The surface this nanobody covers is built mainly from helices, with adjoining strands and loops, on a DinB family protein from a Chloroflexota bacterium. Nothing here has been assayed: all structures and effects on binding are computed predictions.

Target: MPYDEPADLIASAEATIDTIALLLGDISEEVGDTPGAWSIAQILNHLLDTERRYFARVRRLRTESQPQMKVMPDADVTRLTALQAWKLFYKLRQRHIRLLRSLKPGEWRRSGTLSPIGKVTIAGIIRHMSAHDAAHTAQIARRLSGRPG

Starting nanobody: QVQLVESGGGLVQAGDSLRLSCAASGRSVSTYIMAWFRQAPGKEREFVAAIDASGRDPYYADSVRGRFTISKDNAKNTVNLRMNSLKSEDTAIYYCAADSDQDLFRIVKAKAYDYWGQGTQVTVSS

Structure prediction before any mutation:
Amino acid sequence: MPYDEPADLIASAEATIDTIALLLGDISEEVGDTPGAWSIAQILNHLLDTERRYFARVRRLRTESQPQMKVMPDADVTRLTALQAWKLFYKLRQRHIRLLRSLKPGEWRRSGTLSPIGKVTIAGIIRHMSAHDAAHTAQIARRLSGRPG
Amino acid sequence: QVQLVESGGGLVQAGDSLRLSCAASGRSVSTYIMAWFRQAPGKEREFVAAIDASGRDPYYADSVRGRFTISKDNAKNTVNLRMNSLKSEDTAIYYCAADSDQDLFRIVKAKAYDYWGQGTQVTVSS
Repeated sequence: MPYDEPADLIASAEATIDTIALLLGDISEEVGDTPGAWSIAQILNHLLDTERRYFARVRRLRTESQPQMKVMPDADVTRLTALQAWKLFYKLRQRHIRLLRSLKPGEWRRSGTLSPIGKVTIAGIIRHMSAHDAAHTAQIARRLSGRPG
Repeated sequence: QVQLVESGGGLVQAGDSLRLSCAASGRSVSTYIMAWFRQAPGKEREFVAAIDASGRDPYYADSVRGRFTISKDNAKNTVNLRMNSLKSEDTAIYYCAADSDQDLFRIVKAKAYDYWGQGTQVTVSS
């Protein structure tokens, strides 16, 4: 069976916020200050910025017929504190999860174009989100353990 | 952390097919967005194709859509590019790349990729 059933994708999205909440506990903002590596605040700001992009695209795919979308140029990363970025990411992910839970099974295949990348579907975007979540959750865990990289 | 080695390039005639392979070592291709880029003389490196970590969602530049197919082989830890209906415009050095960040929104940007092979030459004569 595919790992990418809608229920599995939603569970992955939930697990991300649960896992990051456990990792963050009573952390100091300065844990993981390694030259050339992102701080916890930088990682969380990046997660928030990419979540905004994922959510916006999923909403358009849900509400429009085959929308023609563009990848926007990179913007400066928002420079919130770790706590501020975490709170906003958590809130937005909860809205995103509610949207995903409201999708009918067939809606997961709704598609559009994301230029210059090409065809995307809601399921495909959430598969990418899950992989991106895992990469950065591992990154946070490594910073908190005091390990480089 | 992953090393990439391309193979399968060569000299072919227009209309021919060619299969490129990218062998990965050190880490599984299943943990990366894997991509092919190409660079013709005097031009910037351009996106050709990418495939997501799961191997289910391929992406193609408009210039190759319908002619090229990207796939992963997890058992061999390789990423392949089957190129059909080759044109002289396809002449370039082809590079395999891996992105550990897995950022869909940067999938066509060379800067998003952390690891690169040394490239393999494809030359299409008319």

Numbering runs sequentially along each chain, without an antibody scheme. Replacements are always in the binder and are made on the current lead, the best design so far.

## Variant 1: D103E

Problem: Does predicted binding get worse or better with D103E?

Solution: Much better, most likely. In the CDR3 loop, D103 only grazes the target. E103 hydrogen bonds to the target's helical H46, H132 and H136, although binder D101 gives up its bond to H136. The extra methylene probably brings the carboxylate within reach of these histidines. This becomes the current lead.

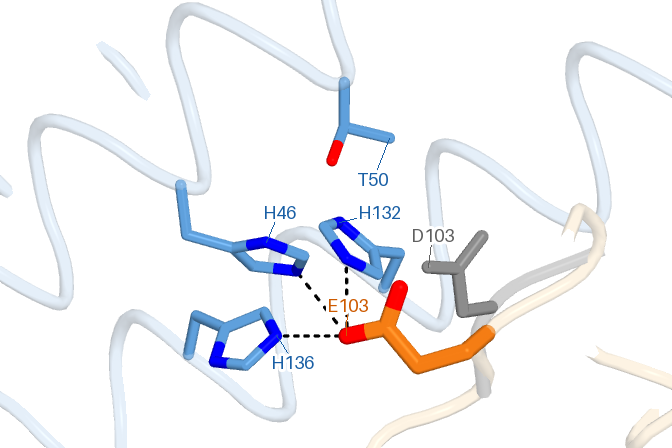
D103E near H46, H132 and H136, with the old side chain gray, the new one orange and target residues blue. Only one of the repeated predictions is pictured each time, with dashes for its possible hydrogen bonds; the text goes by what most predictions agree on, which may be fewer bonds.

## Variant 2: Q102L

Problem: Q102L is predicted to bind better than the current lead. Agree or disagree?

Solution: Disagree; it is expected to bind far worse. Q102, in CDR3, rests against target A131 and H132, while the leucine variant has no reliable pose. Glutamine's shape or polar tip may matter here.

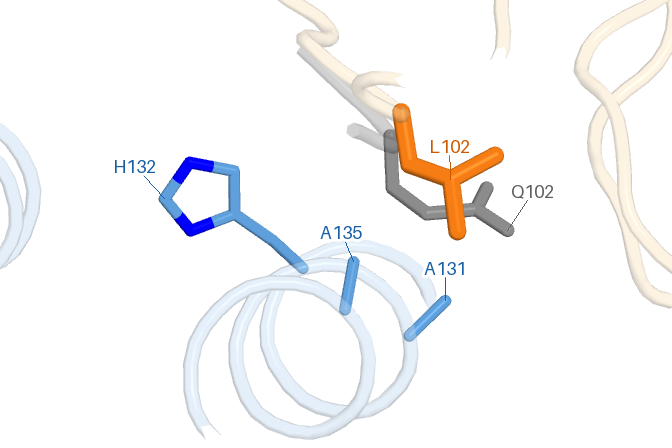
Q102L beside target A131, H132 and A135.

## Variant 3: F105D

Problem: If F105D were the only change, would predicted binding stay the same?

Solution: No, it would increase. F105, in CDR3, lies against a patch including target R53, Y54, R57 and L114. D105 forms salt bridges with both arginines and hydrogen bonds to the backbone of target M72. Pairing these charges apparently outweighs the lost aromatic packing. D105 is carried forward.

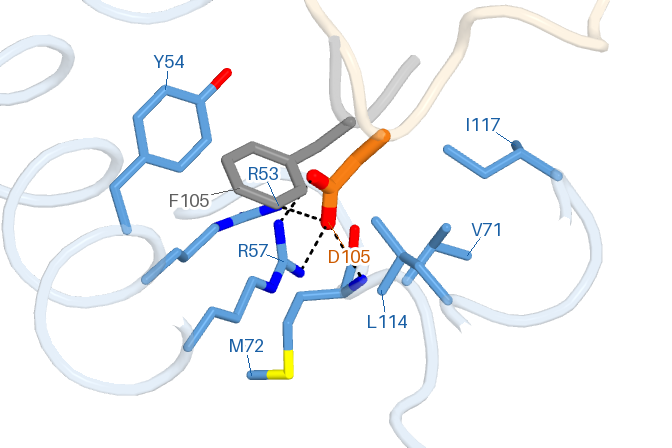
F105D with target R53, R57, V71 and M72.

## Variant 4: Y59R

Problem: Is Y59R expected to weaken or strengthen binding?

Solution: Most likely neither. Y59, in CDR2, touches target I117 and hydrogen bonds to H128. R59 keeps I117 but bonds to the target's K119 backbone, while binder D57 trades its salt bridge with target R127 for a bond to H128. Gains and losses may cancel; the lead keeps Y59.

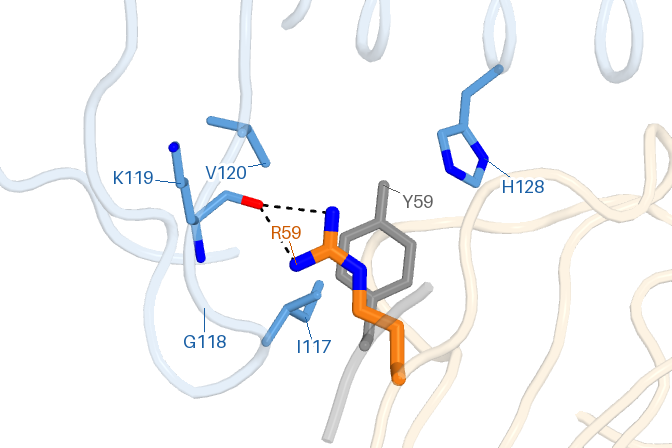
Y59R near target I117, K119 and H128.

## Variant 5: S54W and L104T

Problem: S54W with L104T improves predicted binding. Agree or disagree?

Solution: Disagree; the prediction is far worse, with no dependable pose. In the lead, CDR2's S54 skims target R127, and CDR3's L104 nestles against target L114, I117 and H128. Tryptophan's bulk or threonine's smaller, more polar surface could be responsible.

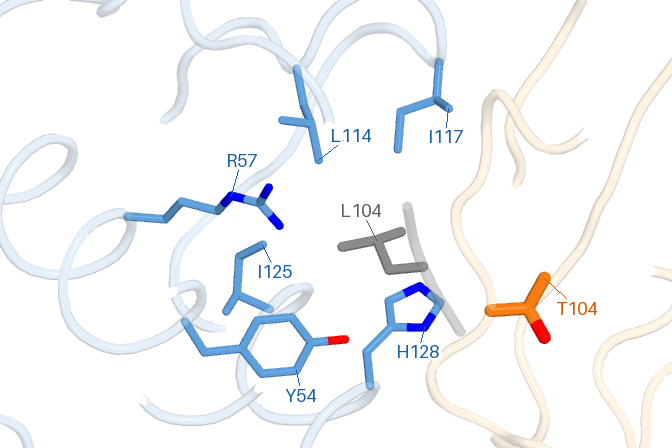
L104T, overlaid on the earlier design's pose, near target L114, I117 and H128.

## Variant 6: Y59L and E103K

Problem: Would Y59L and E103K together leave predicted binding unchanged?

Solution: No, it would fall sharply. L59 loses contact with target H128. K103 gains a salt bridge with target D49, but forfeits the histidine hydrogen bonds and brings positive charge close to target R53. Either replacement could account for the drop.

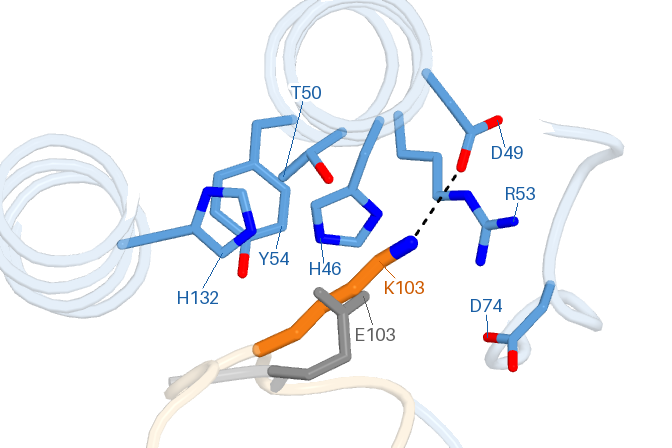
E103K among target H46, D49, R53 and H132.

## Variant 7: E103D

Problem: Does modelled binding get worse or better with E103D?

Solution: Worse, most likely. Returning to aspartate removes the bonds to target H46 and H132 and leaves a negative charge near target D74. The binder's charge is unchanged, which points to reach as glutamate's advantage.

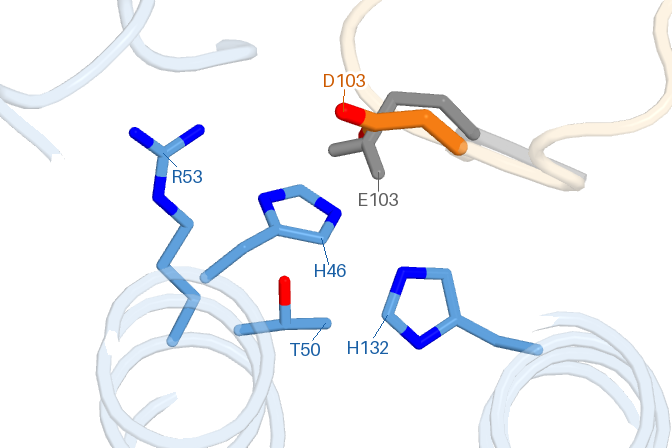
E103D near target H46, R53 and H132.

## Variant 8: D105F and K109R

Problem: D105F with K109R makes a better predicted binder. Agree or disagree?

Solution: Disagree; it is modelled as far worse, and its pose is uncertain. Phenylalanine cannot make D105's salt bridges with target R53 and R57. Yet earlier leads accommodated F105, so K109R may contribute, even though CDR3's K109 has no consistent target contact.

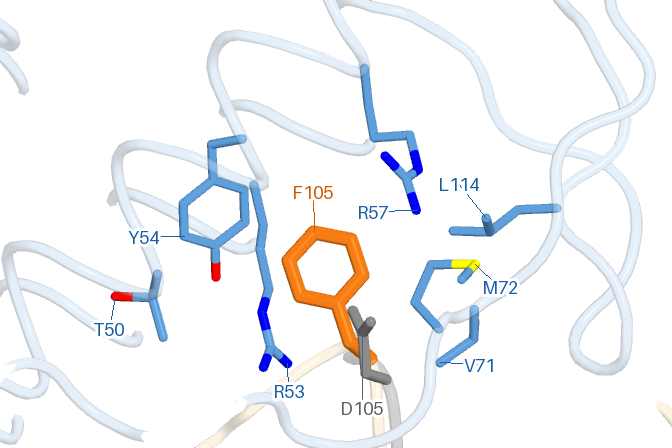
D105F beside target R53, Y54 and R57.

## Variant 9: R56H and Y59D

Problem: With R56H and Y59D, would predicted binding hold steady?

Solution: No, it would drop steeply, leaving no trustworthy pose. R56, in CDR2, hydrogen bonds to target Y3 and forms a salt bridge with E5. Aspartate at 59 would replace a ring with a charge beside the target's hydrophobic I117. The two effects cannot be separated.

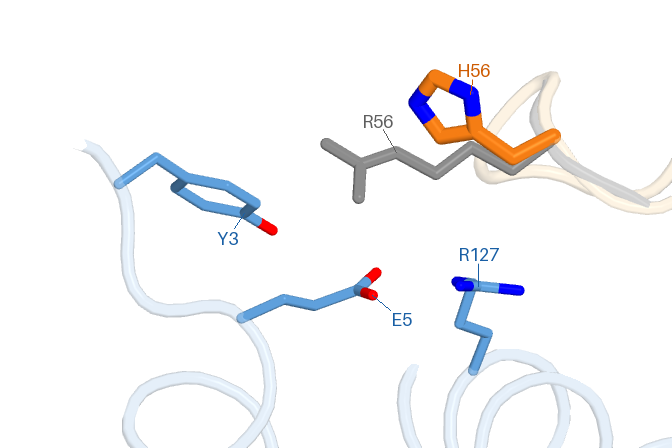
R56H, overlaid on the earlier design's pose, near target Y3, E5 and R127.

## Variant 10: L104R

Problem: Is L104R predicted to help or hurt binding?

Solution: It most likely hurts greatly, and no convincing pose emerges. Leucine sits against target L114, I117 and H128. A positive charge probably suits this largely nonpolar site poorly, especially with target R57 nearby.

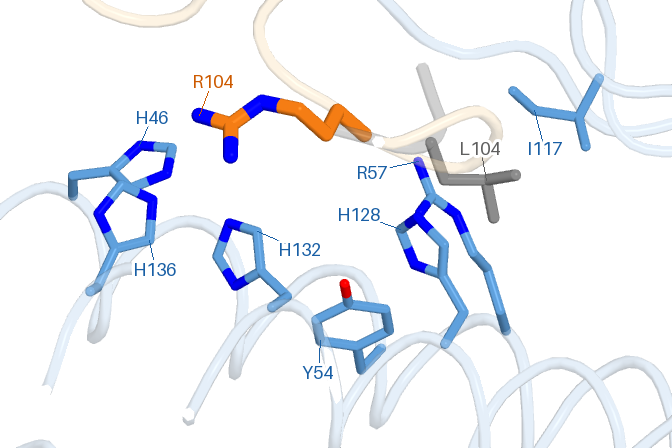
L104R with target R57, I117 and H128.

## Variant 11: R56T

Problem: R56T is expected to outperform the current lead. Agree or disagree?

Solution: Disagree; predicted binding is about equal. T56 still touches target R127 but loses Y3 and E5. Those contacts may be dispensable, or their loss offset by removing a positive charge beside R127. The lead keeps R56.

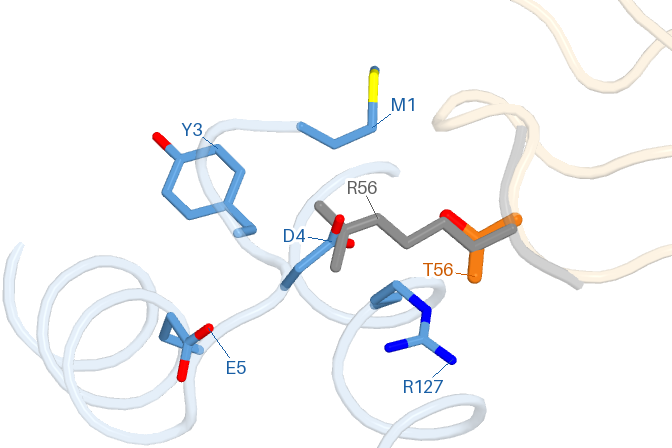
R56T near target Y3, E5 and R127.

## Variant 12: Q102W

Problem: If Q102W were the only difference, would computed binding remain the same?

Solution: No, it would decrease greatly. W102 still meets target A131 and H132, and its backbone bonds to H128, but binder Y59 loses its own bond to H128. The contacts do not fully explain the drop. Given the leucine result, this position seems to prefer a polar side chain.

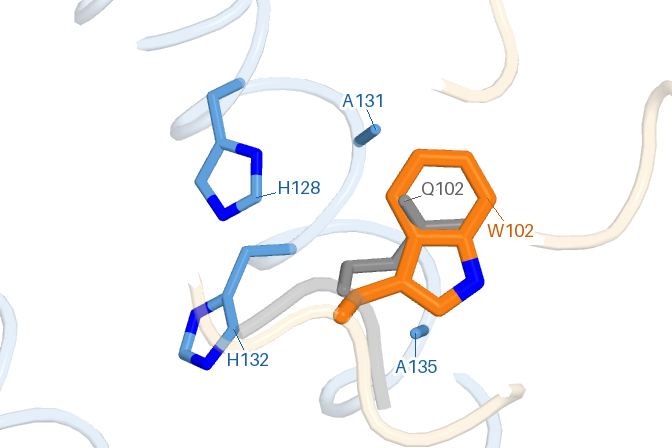
Q102W against target H128, A131 and H132.

## Variant 13: L104P and V108T

Problem: Does predicted binding get worse or better with L104P and V108T?

Solution: Far worse, most likely, with no credible pose. In the lead, both CDR3 residues touch target I117. Proline could distort the loop, and threonine adds a hydroxyl to a nonpolar contact; neither is tested alone.

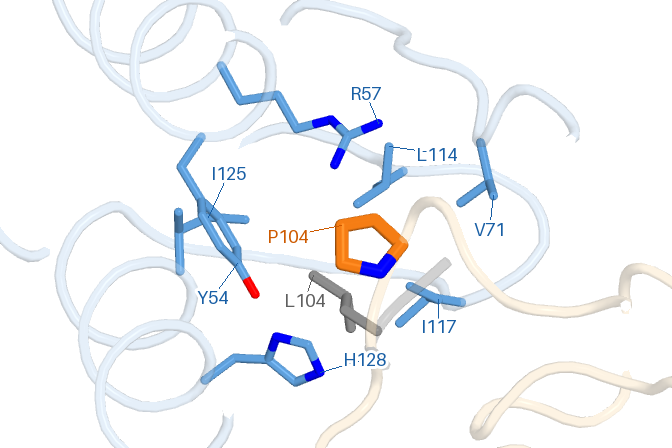
L104P near target L114, I117 and H128.

## Variant 14: D101R and L104F

Problem: D101R with L104F raises predicted affinity. Agree or disagree?

Solution: Agree, it is expected to bind better. CDR3's position 101 only brushes the target before and after. F104 keeps target I117 and H128 and exchanges L114 for V120. The larger ring plausibly fills this nonpolar site better, though the pair shares the credit. Both replacements enter the current lead.

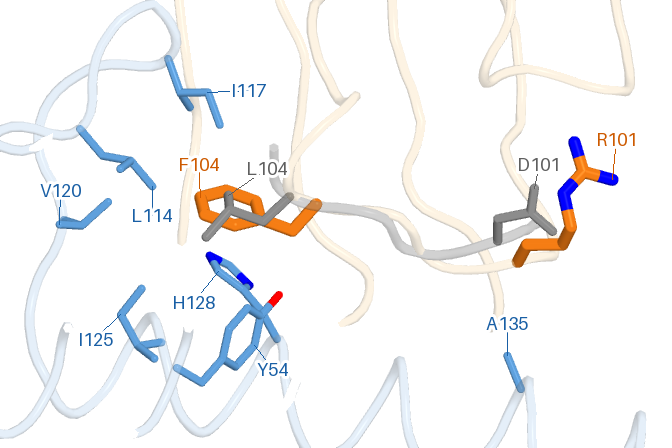
L104F and D101R with target I117, V120, H128 and A135.

## Variant 15: A53I and Y59F

Problem: Would predicted binding be the same with A53I and Y59F?

Solution: No, it would be much weaker. In CDR2, I53 presses on target A131, which alanine scarcely reaches. F59 retains target I117 but, lacking the hydroxyl, cannot make tyrosine's bond to H128. The lost bond or crowding by isoleucine may be responsible.

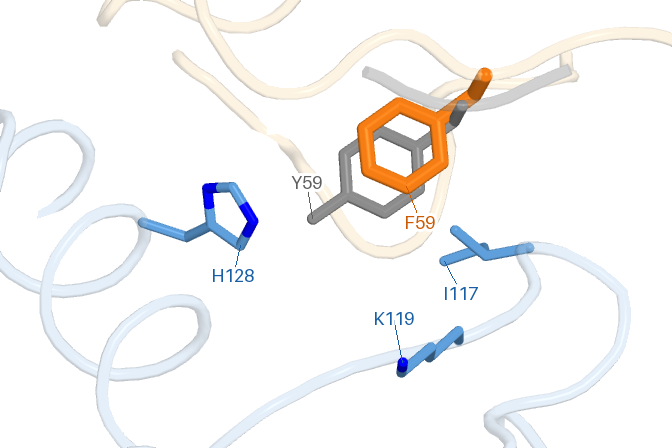
Y59F beside target I117, K119 and H128.

## Variant 16: I107Y

Problem: Is binding expected to get worse or better with I107Y?

Solution: Worse, most likely. Like isoleucine, CDR3's Y107 lies against target I117, and it adds a hydrogen bond to that residue's backbone. Binder D57 loses contact with target H128, but the contacts offer no clear explanation.

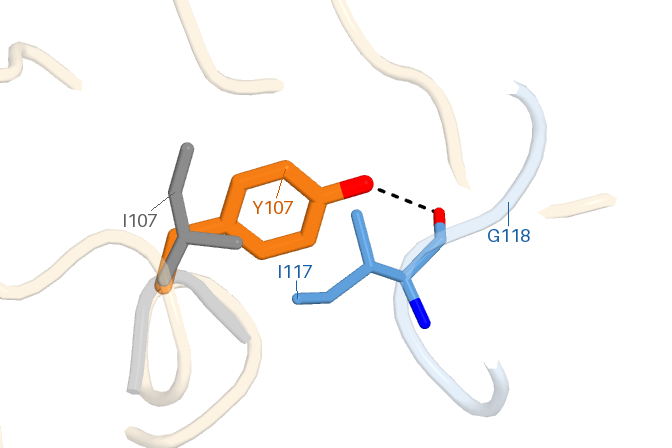
I107Y next to target I117 and G118.

## What this target wants

The best design is variant 14, carrying D101R, D103E, L104F and F105D. It is predicted to bind far better than the starting nanobody, with a confidently modelled interface.

Final nanobody: QVQLVESGGGLVQAGDSLRLSCAASGRSVSTYIMAWFRQAPGKEREFVAAIDASGRDPYYADSVRGRFTISKDNAKNTVNLRMNSLKSEDTAIYYCAADSRQEFDRIVKAKAYDYWGQGTQVTVSS

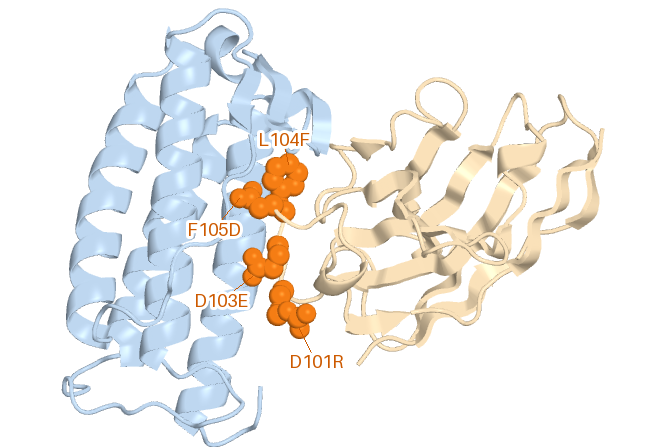
The final complex, target pale blue and binder pale orange, with side chains that differ from the start as orange spheres.

The predictions favor two acidic anchors in CDR3: E103, long enough to reach target H46, H132 and H136, and D105, facing target R53 and R57. Between them, position 104 suits a sizeable hydrophobic side chain, such as phenylalanine against target I117, V120 and H128. Q102 and I107 are best retained.

In CDR2, the predictions support keeping Y59 against target I117 and H128, although arginine does about as well. D57 pairs with target R127, and position 56 tolerates threonine.

They disfavor shortening E103, leucine or tryptophan at 102, arginine at 104 and tyrosine at 107. Lysine at 103, threonine or proline at 104, and leucine, aspartate or phenylalanine at 59 also look risky, but each appears only alongside another replacement.